User: An arginine on a helix of my target, a WhiB family transcriptional regulator from Streptomyces, meets both CDR1 and CDR3 of a nanobody.

Target: MDPRGISTDKTPDWRWRAACAGLGDEMFPDPRDAEGNKRAQRVCLLCPVRAECLGDALAEEGGRAKDNRFGVRGGLTASQRHRMYLSRLLEARTTA

Starting nanobody: QVQLQESGGGLVQAGGSLRLSCAASGSTSNLLTMGWYRQAPGKQRELVAVIIKEDPVYADSVKGRFTISRDNAKNTVYLQMDSLRPEDTAVYYCNALTVGNYSVNYWGQGTQVTVSS

A model of the two together, with the target as the first chain:
């Protein structure tokens, strides 16, 4: 029985509304496949839960190196998410 | 809270051009993406173009005809629409995504573009 509030084998509600639901590997193109990345981005950019997807990816990834981030999430490639993380880290240092 | 104001829509003949503008105001320091979506009556909303920082992504149907650009000093995104076709007739909506403690989508009220034969 799945206990309430534990995110184990259950997909959160926003994932069932995602435009990429059921697309599988298409959301994980080879990083060198520029057209594959653009196709995945077009799917994510239309997604009604794009903000939730991006937030989840950033929280899950934390301070991971670029090579340990995967797929297109929230409309951004792994490289774009890593650059955003580095930019936000720099801003936190200069304002703190 | 971010407010988005679209302008530049109107009626134009096929083959003509329009330039849409969307100015963002309010808490704009965390804007990540800005872009344009469109919806014709009875159809689903579709992507037109989104700019991620300086990297644009276009729908296949507008590639080569529309150009998105961003003026970060004015927090404004532009959509230059050339070689317009009747199929481009829709309400065009500005969209912005902010990233802070939470990621939030904001939408404009829309501007009508009508392309006549």
């Amino acid at each position: 029985m799945d206990p309430r509030g534990i995110s184990t084998d259950k997909t959160p509600d926003w994932r069932w509304r995602a435009a990429c639901a059921g697309l599988g590997d298409e959301m994980f193109p080879d990083p060198r496949d520029a057209e594959g990345n653009k196709r995945a981005q077009r799917v994510c950019l239309l997604c009604p839960v794009r903000a939730e997807c991006l937030g989840d990816a950033l929280a899950e990834e934390g301070g991971r190196a670029k090579d340990n981030r995967f797929g297109v999430r929230g409309g951004l490639t792994a490289s774009q998410r890593h650059r955003m993380y580095l930019s936000r880290l720099l801003e936190a240092r200069t304002t703190a | 809270q971010v407010q988005l104001q679209e302008s530049g829509g109107g009626l134009v003949q096929a083959g003509g051009s329009l330039r849409l503008s969307c100015a963002a105001s309010g808490s704009t320091s965390n804007l990540l993406t800005m872009g344009w979506y469109r919806q014709a009556p009875g159809k689903q909303r579709e992507l037109v173009a989104v700019i991620i920082k300086e990297d644009p992504v276009y729908a296949d149907s507008v590639k080569g005809r529309f150009t998105i650009s961003r003026d970060n000093a004015k927090n404004t995104v532009y959509l230059q629409m050339d070689s317009l076709r009747p199929e481009d007739t829709a309400v065009y909506y500005c969209n912005a995504l902010t990233v802070g403690n939470y990621s939030v989508n904001y939408w404009g009220q829309g501007t009508q573009v009508t392309v006549s034969s």

What surrounds it?

Expert: That is Arg50, numbering each chain sequentially rather than by an antibody scheme. The site also includes hydrophobic Leu45, Leu76 and Met84, and positively charged Arg42, Arg83 and Arg88. All structures and changes in binding here are predictions, not measurements. Each trial is compared with the incumbent, the best design so far.

User: Describe the change in predicted affinity from Leu97Met+Val99Ser.

Expert: Predicted affinity falls, so the starting design stays. In its CDR3, Leu97 rests against target Arg50 and Ala51, and Val99 against Met84 and Arg88. The variant cannot be placed reliably, leaving its contacts and the responsible edit unknown.

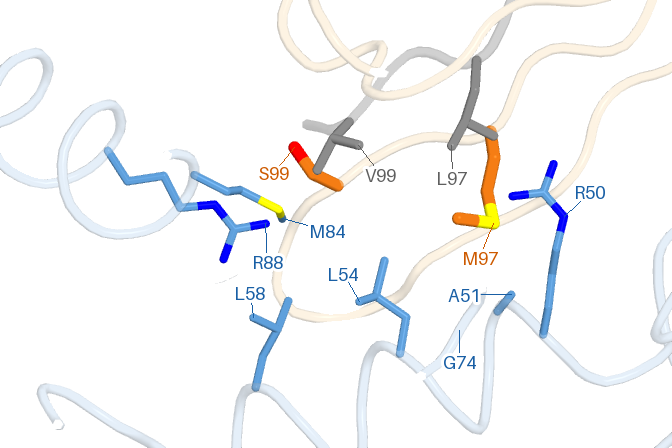
Leu97Met+Val99Ser, with old side chains gray, new ones orange, and target residues, including Arg50, Ala51, Met84 and Arg88, blue. Here and below, any dashes link polar atoms that lie close in one sampled model; the text follows the consensus of the predictions, so the two can differ.

User: How does Ser103Pro+Asn105Gln affect binding strength?

Expert: Modelled binding strength increases, and this becomes the incumbent. In CDR3, Ser103 meets only target Ala51, whereas proline's nonpolar ring also covers Leu54 and Gly55. Asn105 merely grazes Arg50 and Ala51; the longer glutamine lies against Arg50 and hydrogen-bonds to it and to the target's Pro48 backbone. Either edit could supply the gain.

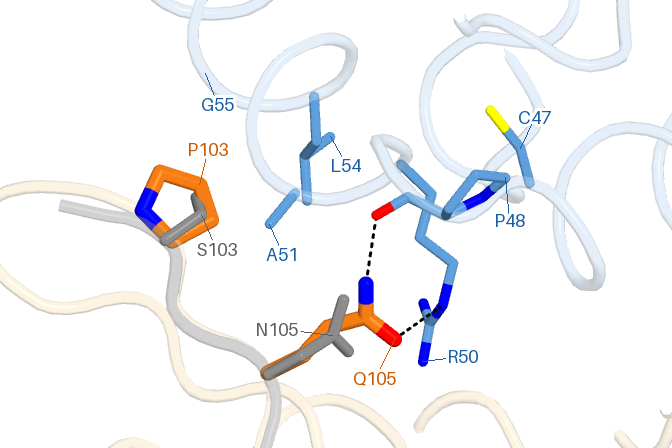
Ser103Pro+Asn105Gln with target Pro48, Arg50, Ala51, Leu54 and Gly55.

User: Does Val50Ser raise, lower or preserve binding?

Expert: It lowers predicted binding and is dropped. Both valine and serine at this CDR2 position touch target Leu45, but a small polar side chain is probably a poorer partner for leucine's hydrocarbon surface.

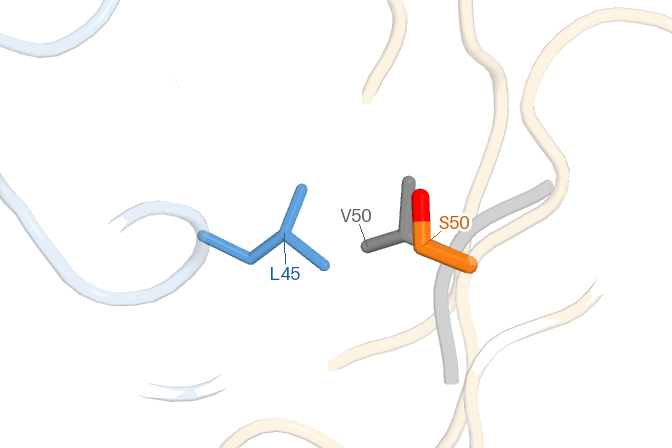
Val50Ser with target Leu45.

User: True or false: the Gln105Trp variant binds less tightly than the incumbent.

Expert: True, it is predicted to bind far less tightly, so glutamine stays. Tryptophan may be too bulky here, and is unlikely to reproduce glutamine's hydrogen bonds to target Pro48 and Arg50, though there is no dependable pose to confirm this.

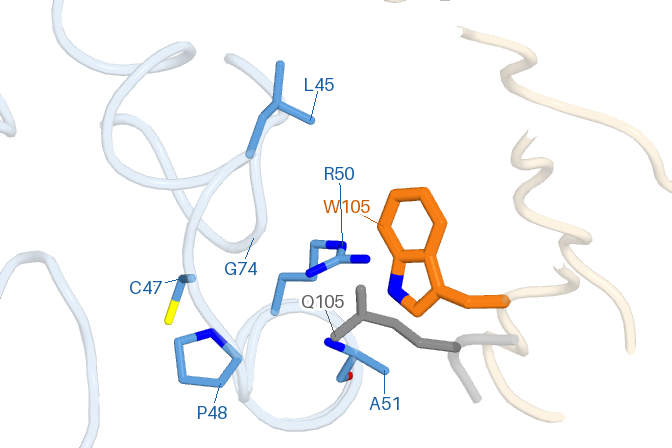
Gln105Trp with target Pro48, Arg50 and Ala51.

User: Quick check on Ile52Lys: gain, loss or wash?

Expert: A large predicted loss, and the incumbent stands. Ile52 in CDR2 nestles against target Leu76 and Gln80. The variant's placement is uncertain, but a positive charge plausibly suits neither that leucine nor an arginine-rich site.

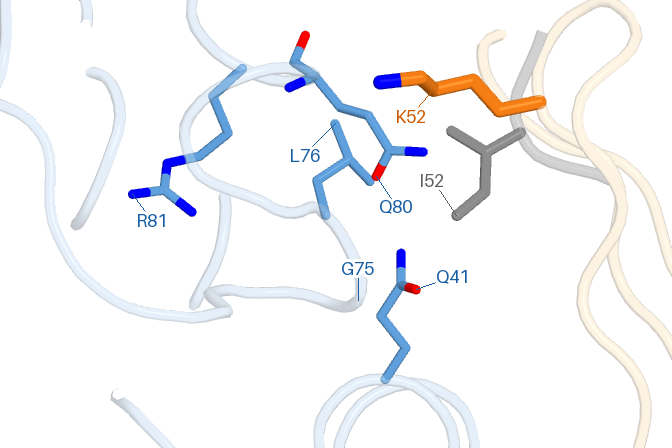
Ile52Lys laid onto the incumbent's pose, with target Gly75, Leu76, Gln80 and Arg81.

User: What happens to predicted affinity with Val50Tyr+Val99Thr?

Expert: It falls sharply, so both valines stay. Binder Val50 touches target Leu45, and Val99 touches Met84. Tyrosine adds bulk and threonine adds polarity at these hydrophobic contacts, but no trustworthy pose emerges, and neither edit can be singled out.

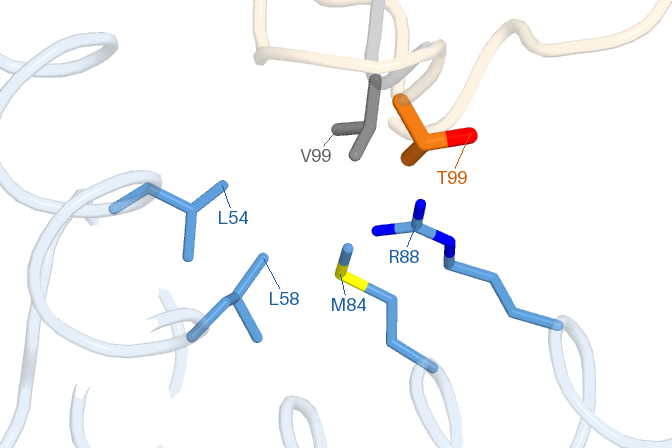
Val99Thr with target Leu54, Leu58, Met84 and Arg88.

User: Identify the impact of Tyr58Phe on binding strength.

Expert: Computed binding strength is about the same, and the incumbent keeps Tyr58. Either residue at this CDR2 position hydrogen-bonds to target Arg42 through its own backbone, which probably explains why the hydroxyl matters little.

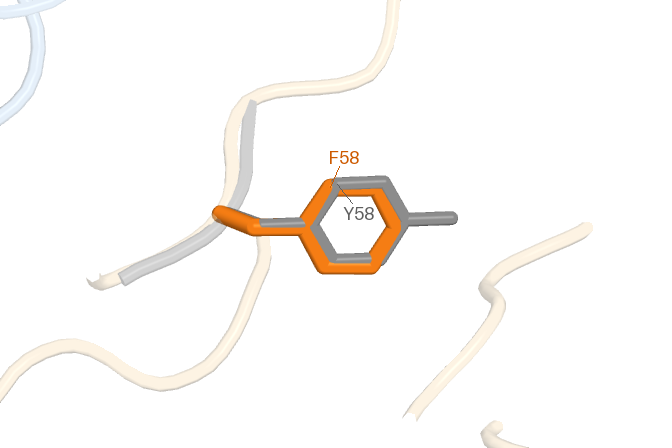
Tyr58Phe, with no target residue near enough to draw.

User: Indicate whether Val57Thr+Ala59Ser raises, lowers or preserves binding.

Expert: It lowers expected binding, so neither CDR2 edit is kept. Val57 lies against target Gln41 and Leu45; threonine retains Leu45 and hydrogen-bonds to Lys38, but loses Gln41. Binder position 59 only brushes Arg42 either way. The new bond may not repay the cost of taking a hydroxyl out of water.

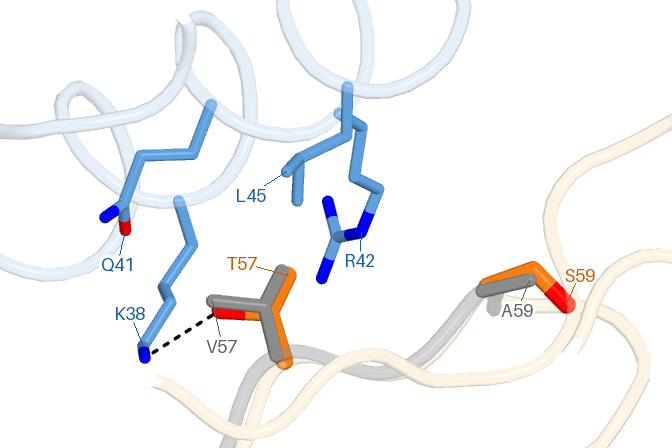
Val57Thr+Ala59Ser with target Lys38, Gln41, Arg42 and Leu45.

User: True or false: Leu32Phe+Leu97Thr loosens binding.

Expert: True, predicted binding is much weaker, and both leucines stay. Leu32 in CDR1 sits against target Leu76 and Met84, and Leu97 against Arg50 and Ala51. Phenylalanine might crowd its patch, or threonine fall short of its own, but the variant has no reliable pose to show either.

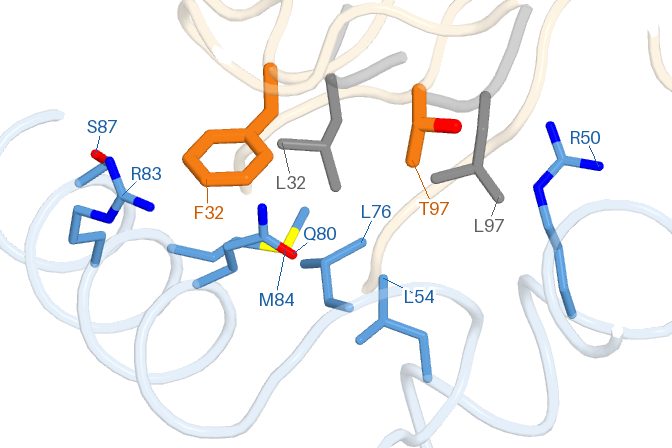
Leu32Phe+Leu97Thr with target Arg50, Leu54, Leu76 and Met84.

User: Is Lys53Met a gain, a loss or a wash?

Expert: A predicted gain, making it the incumbent. Lys53 in CDR2 has no lasting target contact, while methionine settles against Gln80, Arg83 and Met84. Framework Leu47 also picks up target Leu46. A flexible, uncharged chain can probably pack beside Arg83 where lysine would be repelled.

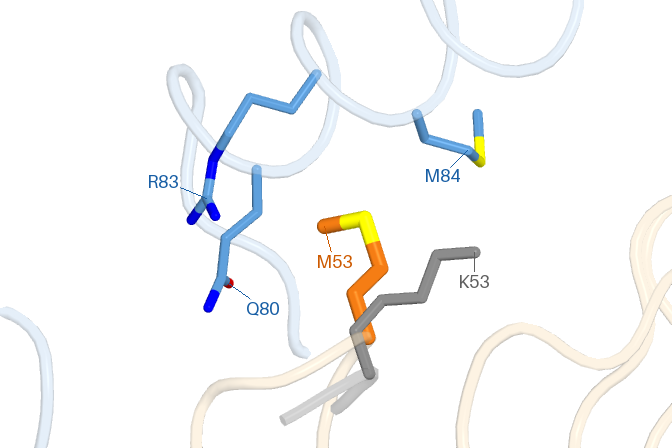
Lys53Met with target Gln80, Arg83 and Met84.

User: Describe how predicted affinity changes with Thr33Asp+Asn95Tyr.

Expert: It rises, and both edits are carried forward. In CDR1, Thr33's hydrogen bond to target Arg50 becomes a salt bridge from aspartate. In CDR3, tyrosine hydrogen-bonds to Arg50 as Asn95 does. Charge pairing is a plausible cause, though neither edit is tested alone.

Elsewhere, binder Glu54 gains a salt bridge to Arg83, and Ile52 trades Gln80 for Gln41 and Leu45. Binder Tyr37 loses Leu46, and Leu97 loses Ala51.

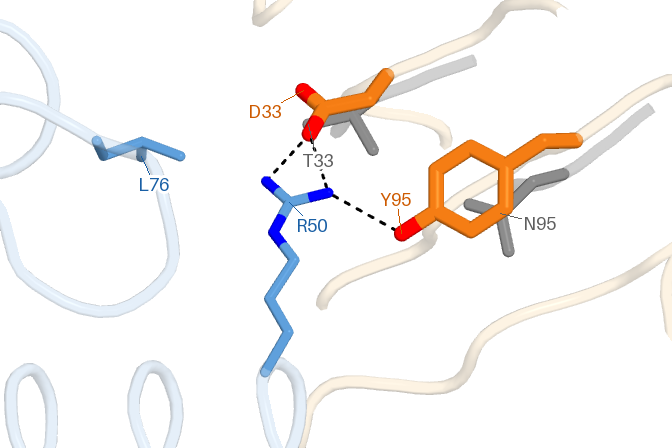
Thr33Asp+Asn95Tyr with target Arg50 and Leu76.

User: What does Ile52Phe+Asp55Gly do to binding strength?

Expert: Modelled strength decreases greatly, so the incumbent stays. Ile52 fits against target Gln41, Leu45, Gly75 and Leu76, while phenylalanine keeps only the leucines. Glycine gives up Asp55's hydrogen bond to Gln80. Binder Glu54 now touches and hydrogen-bonds to Gln80, but Met53 loses Gln80 and Met84, and Val57 loses Gln41. The larger ring, the more flexible backbone or both may unsettle CDR2.

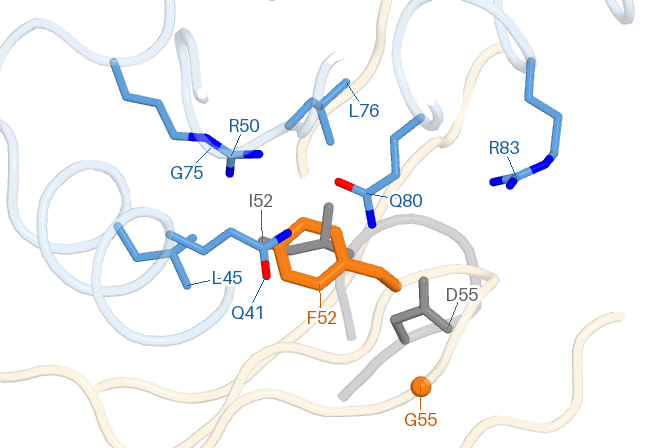
Ile52Phe+Asp55Gly with target Gln41, Leu45, Gly75, Leu76 and Gln80.

User: Does Val50Tyr+Gly100Leu raise, lower or preserve binding?

Expert: It lowers predicted binding greatly and is discarded. Tyrosine keeps valine's contact with target Leu45 and reaches Arg50, adding packing and a hydrogen bond, while binder Leu97 loses Arg50. In CDR3, leucine keeps Gly100's backbone hydrogen bond to Arg88. These contacts do not explain so large a drop; crowding or backbone strain is possible.

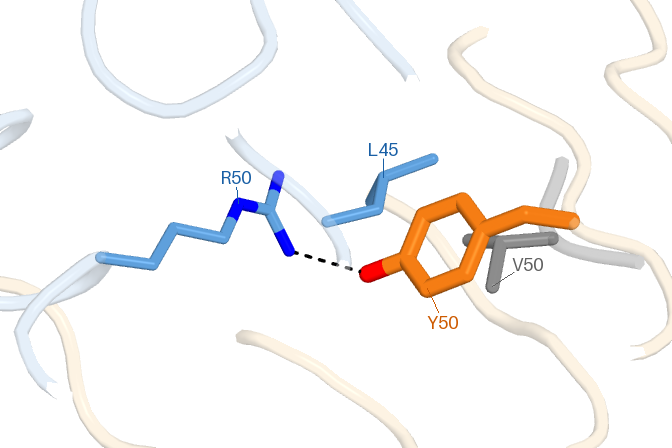
Val50Tyr with target Leu45 and Arg50.

User: True or false: the Met53Tyr+Glu54Asp variant binds less tightly than the incumbent.

Expert: True, by prediction, so neither edit is kept. Met53 lies against target Gln80 and Met84; tyrosine lies against Gln80 and Arg83 and hydrogen-bonds to the Met84 backbone. Aspartate loses Glu54's salt bridge to Arg83, perhaps because the same charge sits on a shorter chain. Binder Ile52 also slips away from Gln41 and Leu45.

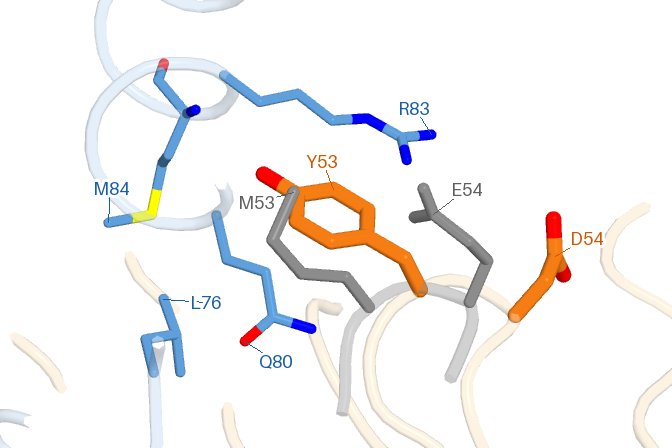
Met53Tyr+Glu54Asp with target Leu76, Gln80, Arg83 and Met84.

User: Quick check on Ile52Trp+Met53Asn: gain, loss or wash?

Expert: A large computed loss, leaving the incumbent unchanged. Tryptophan abandons isoleucine's place among target Gln41, Leu45, Gly75 and Leu76 for Gln80 and Arg83, suggesting it is too big to fit. Asparagine only skims Arg83, without methionine's hold on Gln80 and Met84. Binder Glu54 also loses its salt bridge, and Leu97 its contact with Arg50.

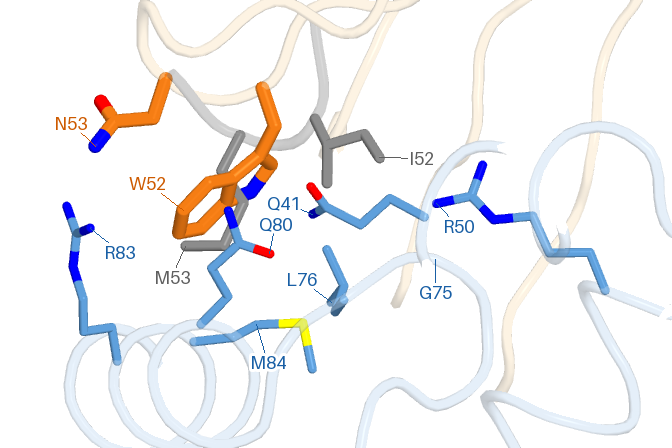
Ile52Trp+Met53Asn with target Gln41, Leu76, Gln80, Arg83 and Met84.

User: Describe the change in predicted affinity from Val57Arg+Tyr95Val.

Expert: It falls steeply, and the incumbent stands. Val57 contacts target Gln41, Arg42 and Leu45, and Tyr95 hydrogen-bonds to Arg50. Arginine may be repelled by Lys38 and Arg42, and valine's side chain cannot hydrogen-bond, but without a credible pose the cause stays open.

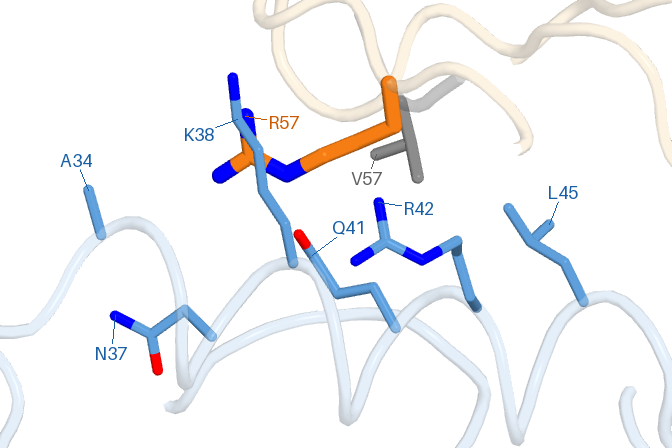
Val57Arg laid onto the incumbent's pose, with target Lys38, Gln41, Arg42 and Leu45.

User: Which design is best overall?

Expert: The one carrying Thr33Asp+Lys53Met+Asn95Tyr+Ser103Pro+Asn105Gln. It is predicted to bind far better than the start, with moderate confidence in its modelled interface.

Final nanobody: QVQLQESGGGLVQAGGSLRLSCAASGSTSNLLDMGWYRQAPGKQRELVAVIIMEDPVYADSVKGRFTISRDNAKNTVYLQMDSLRPEDTAVYYCYALTVGNYPVQYWGQGTQVTVSS

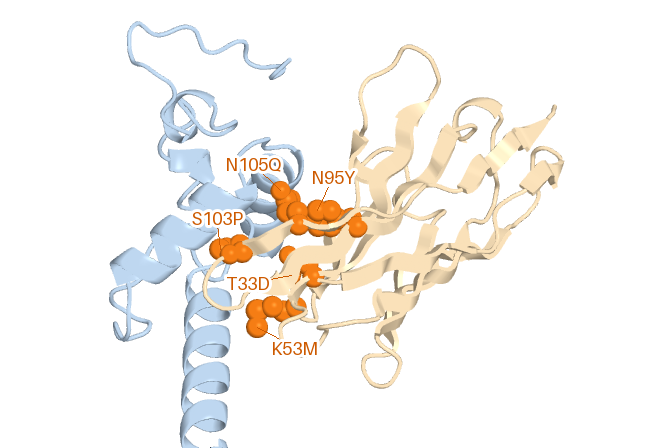
The whole final complex, with the target pale blue, the binder pale orange and side chains that differ from the start as orange spheres.

User: What does this target want from a binder?

Expert: The predictions favor nonpolar side chains of moderate size on its hydrophobic patches. Binder Leu47, Val50, Ile52 and Val57 gather around target Leu45, joined by framework Tyr37. Binder Leu32, Met53 and Val99 cover Met84, and Pro103 covers Ala51, Leu54 and Gly55. Single edits support Val50, Ile52 and Met53 most directly.

They also favor acidic or hydrogen-bonding partners for the target's arginines: Asp33 and Tyr95 for Arg50, Glu54 for Arg83, the Tyr58 backbone for Arg42, and the Val99 and Gly100 backbones for Arg88. At binder position 105 they prefer glutamine to tryptophan, although in the final model it simply rests against Ala51.

They argue against serine at binder position 50 and lysine at 52 or 53. Less certainly, since these edits come in pairs, they disfavor aromatic rings at 50 or 52, polar or charged residues at 57 or 99, shortening Glu54, and replacing Leu97.